User: Which surface of the target does this nanobody cover? The target is a putative transcription coactivator from Bilateria.

Target: MSFNVGDRVFAKVRGYPPWPARVEDCIGDKSKPKAQKYSVLFYGTYETATLGPKDLFAYKDFKDKYGQQQKRKFFNEGLWEIENNPTVTPPGLGGLAAKLQ

Starting nanobody: QVQLQESGGGLVQAGGSLRLSCAAAGRTDGILATGWFRQAPGKEREFVGTMTDVFGWLYYADSVKGRFIISRDNAKNTVYLQMNSLKPEDTAVYYCAAAVRIPGTNEVYVYWGQGTQVTVSS

This is the structural model for those sequences.
């Protein structure tokens, strides 16, 4: 599976449910999709990570499976953002976590 | 509103260790990250390190990488800075700061503690 900048996804981080996120950058050769890496912005938390395609799930296809309300901090805020303000410019674009990754 | 209180500062010999604490009180549910900054006399405040709140990812300034370790105790709403292999250039007032979700601003760290002095003697 390959993704483009701006794509809405659920992104899997160890120890957490698949989390609402947006693809911010694509790294590597697009002719080799399994070797692609993607920089993602997590909705709600505004943290970022670089993940492989196996940890990304298209929002439209997995909304029913992964888009259920949860008790995790900022998860439900993230669900609202991916649906209702998916192009949000977070306060942390120049923020420390984003800069230091 | 978040109130931050640093503690654990003091005088320590070069090569020694010191552990700082940052206790958070008030409305901590909006914190995105808790970070440490320092300011030496006559210098600009500089970033030391931060821990993101949900995923717990850690970021350090190059000058402290491998020597300083950030950890937390969520039950106490406290973030720690373990400082090892201290050098005289680590002498500064150390501040903890909390980044919060505030729409429409570039400011990331909005709440600051009062600071705690760390002095490393040769």
């Amino acid at each position: 599976m390959s993704f483009n900048v701006g794509d809405r996804v659920f992104a899997k981080v160890r120890g957490y449910p698949p989390w609402p996120a947006r693809v911010e950058d694509c790294i590597g050769d697009k002719s080799k999709p399994k070797a692609q890496k993607y920089s993602v912005l997590f909705y709600g938390t505004y943290e970022t990570a670089t993940l492989g395609p196996k940890d990304l799930f298209a929002y439209k296809d997995f909304k029913d499976k992964y888009g259920q309300q949860q008790k995790r901090k900022f998860f439900n805020e993230g669900l609202w953002e991916i649906e209702n303000n998916p192009t949000v410019t977070p306060p942390g674009l120049g923020g420390l976590a984003a800069k230091l990754q | 509103q978040v109130q931050l209180q640093e503690s654990g500062g003091g005088l320590v010999q070069a090569g020694g260790s010191l552990r700082l604490s940052c206790a958070a009180a008030g409305r901590t549910d909006g914190i995105l990250a808790t970070g440490w900054f320092r300011q030496a006399p006559g210098k600009e405040r500089e970033f030391v390190g931060t821990m993101t709140d949900v995923f717990g990812w850690l970021y350090y300034a190059d000058s402290v990488k491998g020597r300083f370790i950030i950890s937390r105790d969520n039950a106490k709403n406290t973030v720690y800075l373990q400082m090892n292999s201290l050098k005289p250039e680590d002498t500064a007032v150390y501040y903890c700061a909390a980044a919060v979700r505030i729409p429409g601003t570039n400011e990331v760290y909005v709440y600051w503690g009062q600071g705690t002095q760390v002095t490393v003697s040769s």

Model: Numbering each chain sequentially, the binder's CDR2 covers an aromatic patch at target Y16, W19 and F42, plus the strand around E47. CDR1 lies against target K73 and F74, and CDR3 reaches Y46 and E81. All structures and outcomes here are computed, not measured.

User: Binder D53, in CDR2, forms a salt bridge with target K73. True or false: with D53G, predicted binding falls below the starting design's.

Model: False; it is predicted to bind better, and becomes the running best. The bridge goes, but binder V54 gains packing on target Y16 and a backbone hydrogen bond to E47. Glycine may let the loop settle closer.

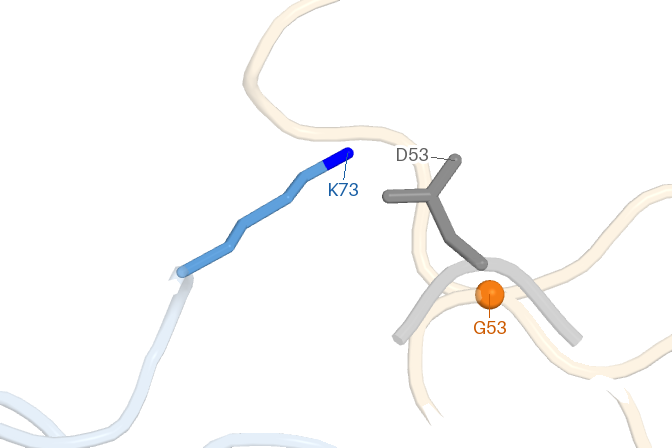
D53G near target K73, with the old side chain gray, the new one orange and target residues blue. Dashes in these pictures mark polar contacts in a single prediction; the text goes by what most predictions agree on, which may be fewer bonds.

User: Binder G35 and T50 graze the target near L100 and L96, while F55 packs on V13, Y16, W19, F42 and E47. Should we expect G35N/T50D/F55Y to improve things?

Model: No, expect a steep decline, with no reliable pose. Polar groups may suit these greasy surroundings poorly, but no single edit can be blamed.

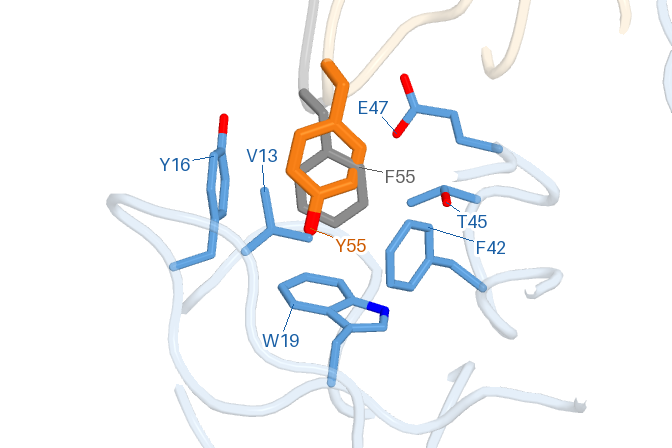
F55Y among target V13, Y16, W19, F42 and E47.

User: Binder G30 brushes target F74, N106 packs on V88, and V110 has no steady partner. Any penalty from G30L/N106G/V110Y?

Model: None; the prediction is a bonus, making this the running best. Binder L30 and G106 make only light contact, while Y110 packs on target L96 and K99. The ring's longer reach may help, though the edits share the credit.

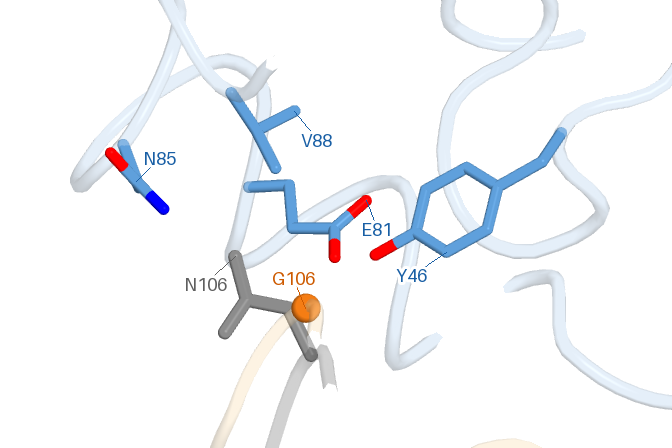
N106G near target Y46, E81, N85 and V88.

User: Binder T105, in CDR3, skims target Y46 and E81. Would you expect T105F to destabilise the complex?

Model: Yes, it is likely destabilised, and badly. The ring finds no steady partner, the pose shifts, and binder L32 leaves target Y46. The loop as it stands may be unable to place that bulk.

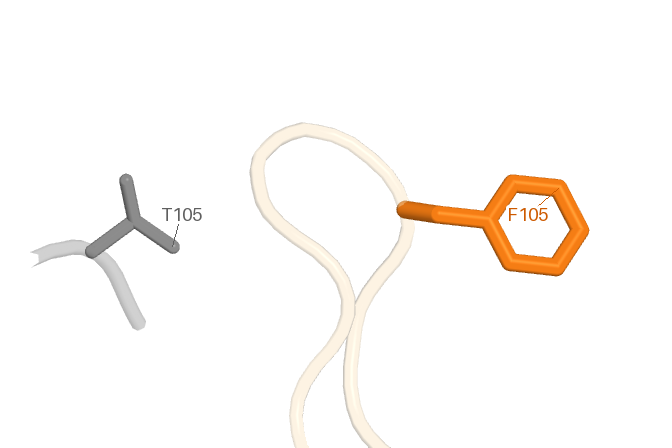
T105F, with the old binder laid onto the new pose and no target residue close enough to draw.

User: Binder A97, at the base of CDR3, hardly touches target L96. True or false: A97H weakens predicted binding.

Model: False; it is predicted to bind about as well, so the running best stays. Histidine only grazes target A98, suggesting a peripheral position.

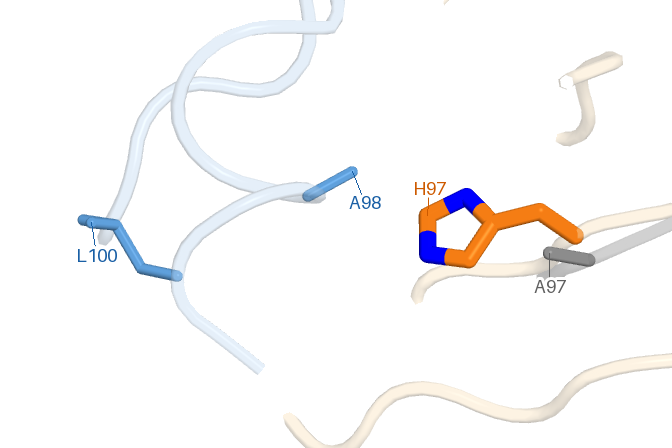
A97H near target A98 and L100.

User: Binder W57 packs on target V13, F42 and E47 through A49, G104 has no steady contact, and T105 skims Y46 and E81. Should W57F/G104E/T105F bring an improvement?

Model: No, expect a large decline. Binder F57 loses target V13, and neither CDR3 replacement finds a partner. T105F, already costly alone, could explain much of this.

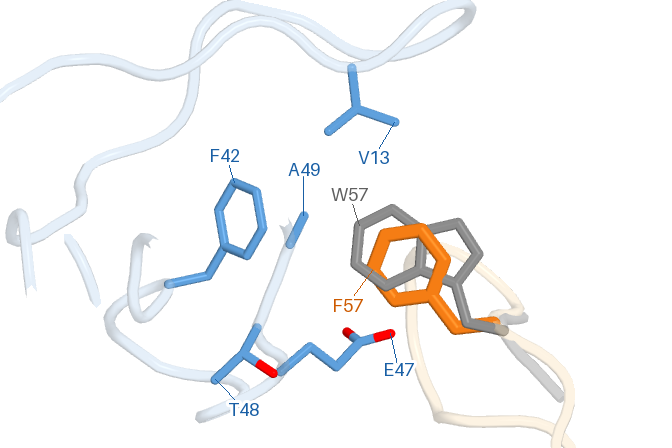
W57F against target V13, F42, E47, T48 and A49.

User: Binder V54 packs on target Y16, T45, K73 and F74. Any penalty from V54A?

Model: Yes, a predicted penalty. Alanine keeps the packing on T45 and a backbone bond to Y16, but loses the other packing and the bond to E47. Valine's branches probably fill space that one methyl cannot.

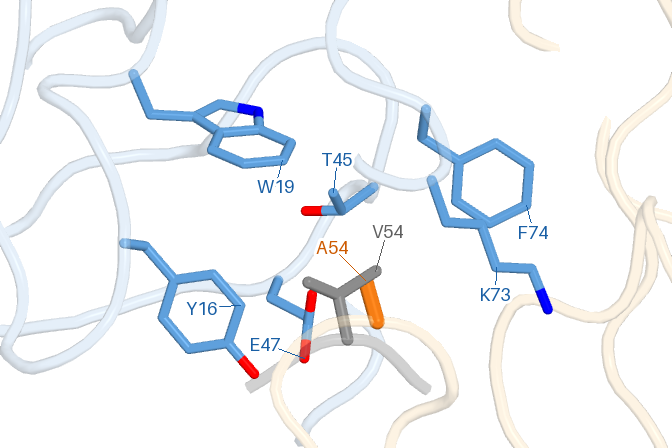
V54A among target Y16, T45, E47, K73 and F74.

User: Binder W57 lies across target V13, F42 and the E47 strand, L58 has no steady contact, and T105 has only light ones. Would W57F/L58T/T105F destabilise the complex?

Model: Yes, it is likely destabilised. The pose shifts, binder F57 loses target F42, and T58 and F105 hold nothing steadily. Binder R101 also loses its hydrogen bond to target Y46, so the damage seems spread out.

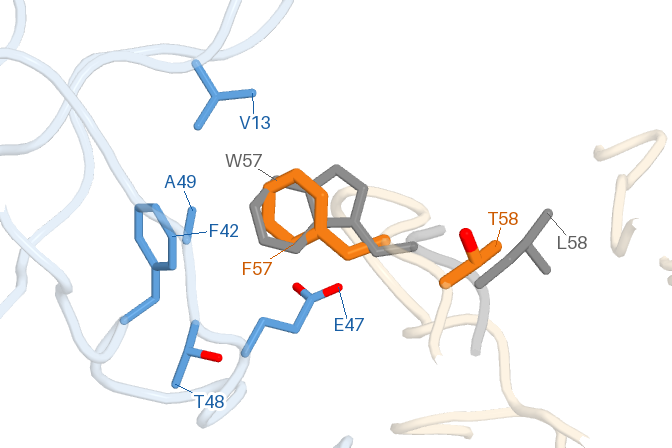
W57F/L58T near target V13, F42, E47, T48 and A49.

User: Binder L30 brushes target F74, W57 covers V13, F42 and the strand, and Y110 packs on L96 and K99. True or false: L30G/W57N/Y110V is predicted to bind less well than the running best.

Model: True, far less well in the prediction. Binder N57 trades its packing for a hydrogen bond to the backbone of target T48, V110 has no steady contact, and the pose shifts. Losing both rings probably strips too much packing.

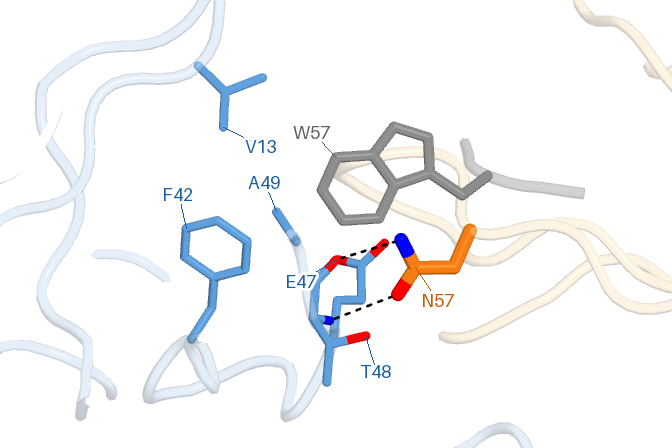
W57N near target V13, F42, E47, T48 and A49.

User: Binder W57 and Y110 have those same partners, and G106 grazes target Y46, E81, V88 and P90. Should we expect improvement from W57N/G106S/Y110I?

Model: No, expect a decline. Binder S106 hydrogen-bonds to target Y46, E81 and N85, I110 packs on L100, and N57 again bonds only to T48. The new bonds apparently cannot replace the lost aromatic packing.

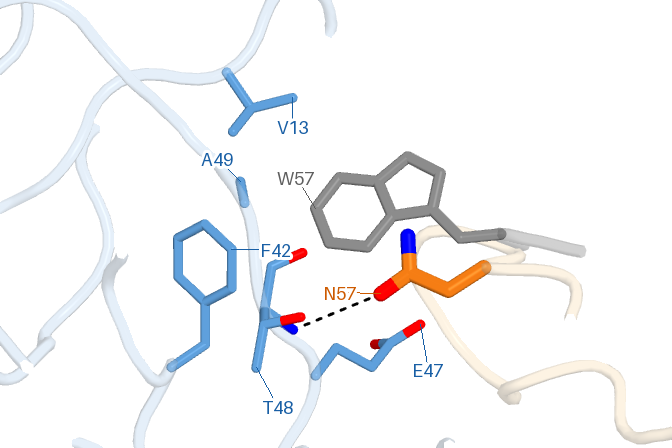
W57N beside target V13, F42 and the E47 to A49 strand.

User: Binder R101 forms a salt bridge with target E81, hydrogen-bonds to G44 and Y46, and packs on Y46, F74 and E77. Binder A99 grazes target L93 and L96, and Y110 rests on L96 and K99. Any penalty from A99L/R101H/Y110D?

Model: Yes, a heavy predicted penalty. Binder L99 packs on target L96 and L100, but H101 keeps only Y46 packing and D110 scarcely reaches K99. Histidine, shorter and mostly neutral, probably cannot replace arginine's network, though that edit is not isolated.

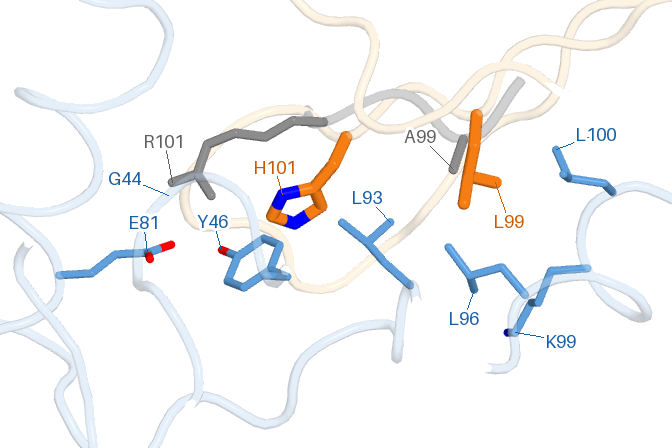
R101H/A99L near target G44, Y46, E81, L96 and L100.

User: In CDR3, binder A99 grazes target L93 and L96, P103 has no steady contact, and T105 skims Y46 and E81. Would you expect A99G/P103N/T105F to destabilise the complex?

Model: No, it is likely stabilised, and this candidate becomes the running best. Binder F105 now packs on target W80, while N103 and G104 make backbone hydrogen bonds to Y46 and N85. G99 has no steady contact. Adding glycine and removing proline may free the loop to place a ring that previously found no partner.

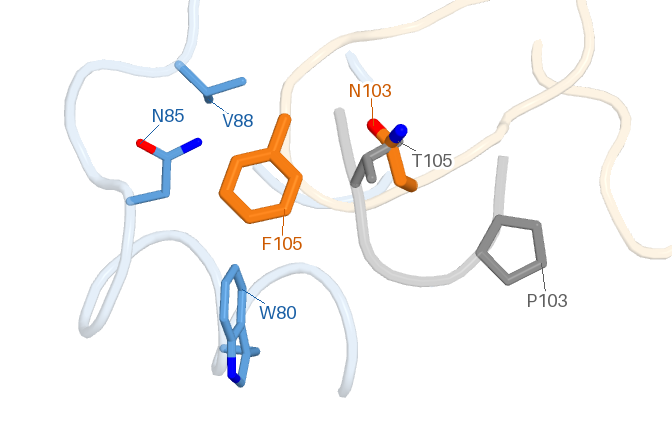
T105F/P103N near target W80, N85 and V88.

User: Binder W57 still covers target V13, F42 and the strand, F105 packs on W80, and G106 lightly touches Y46 and V88. True or false: W57F/F105T/G106S lowers predicted binding.

Model: True, it is predicted to bind less well. Binder S106 bonds to target Y46 and E81, but F57 loses V13, T105 loses W80, and the backbone bonds from N103 and G104 vanish. Again, new polar contacts seem not to cover the losses.

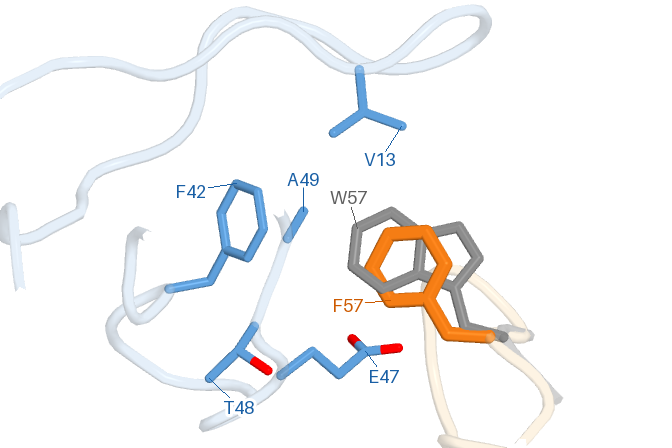
W57F near target V13, F42, E47, T48 and A49.

User: Binder F55 packs on target V13, Y16, W19, F42 and E47. If we introduced F55L, should the binder improve?

Model: No, expect a decline. Leucine loses target V13 and W19, and binder W57 slips off V13 and F42. Hydrophobicity alone seems insufficient in this aromatic pocket.

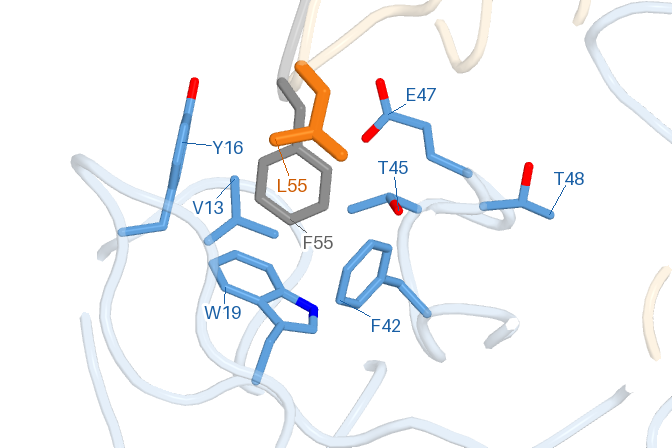
F55L among target V13, Y16, W19, F42 and E47.

User: With binder F55 in that same pocket, any penalty from F55T?

Model: Yes, a large predicted penalty. Threonine adds a hydrogen bond to target E47 but loses V13, W19 and F42. Smaller and more polar than leucine, it probably leaves the pocket emptier still.

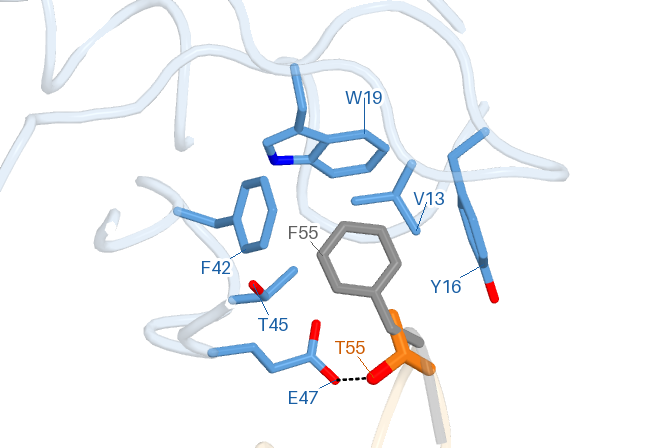
F55T among target V13, Y16, W19, F42 and E47.

User: Binder T50, in CDR2, packs on target G94. Would T50S destabilise the complex?

Model: No, stability likely stays about the same, and the running best is kept. Serine only brushes target L93 and L96, so threonine's methyl seems to matter little.

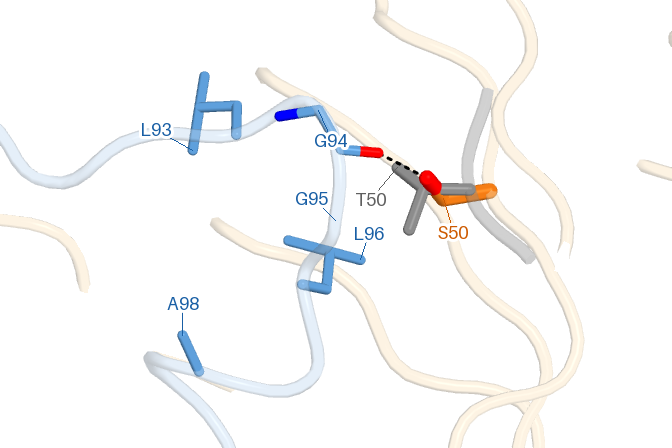
T50S near target L93, G94, G95 and L96.

User: Which design comes out best, and what does this target want?

Model: The best carries G30L/D53G/A99G/P103N/T105F/N106G/V110Y and is predicted to bind far better than the start.

Final nanobody: QVQLQESGGGLVQAGGSLRLSCAAAGRTDLILATGWFRQAPGKEREFVGTMTGVFGWLYYADSVKGRFIISRDNAKNTVYLQMNSLKPEDTAVYYCAAGVRINGFGEVYYYWGQGTQVTVSS

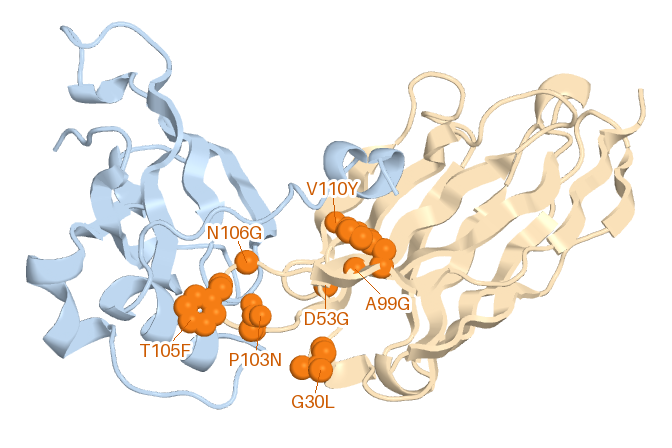
The final complex, target pale blue and binder pale orange, with side chains that differ from the start as orange spheres.

The predictions favor a hydrophobic CDR2 tip: glycine at binder 53, valine at 54, and phenylalanine at 55 in the pocket of target Y16, W19 and F42. They also favor tryptophan at binder 57 along the E47 strand, though it is never changed alone.

In CDR3, where the evidence comes mostly from combined edits, they favor arginine at binder 101 facing target E81 and tyrosine at 110 near target L96. Phenylalanine at binder 105 reaches target W80, but is favored only alongside binder G99 and N103. Binder 50 tolerates serine and 97 histidine, without gain. The predictions argue against shrinking binder 54 or 55, and against trading aromatic packing for extra hydrogen bonds.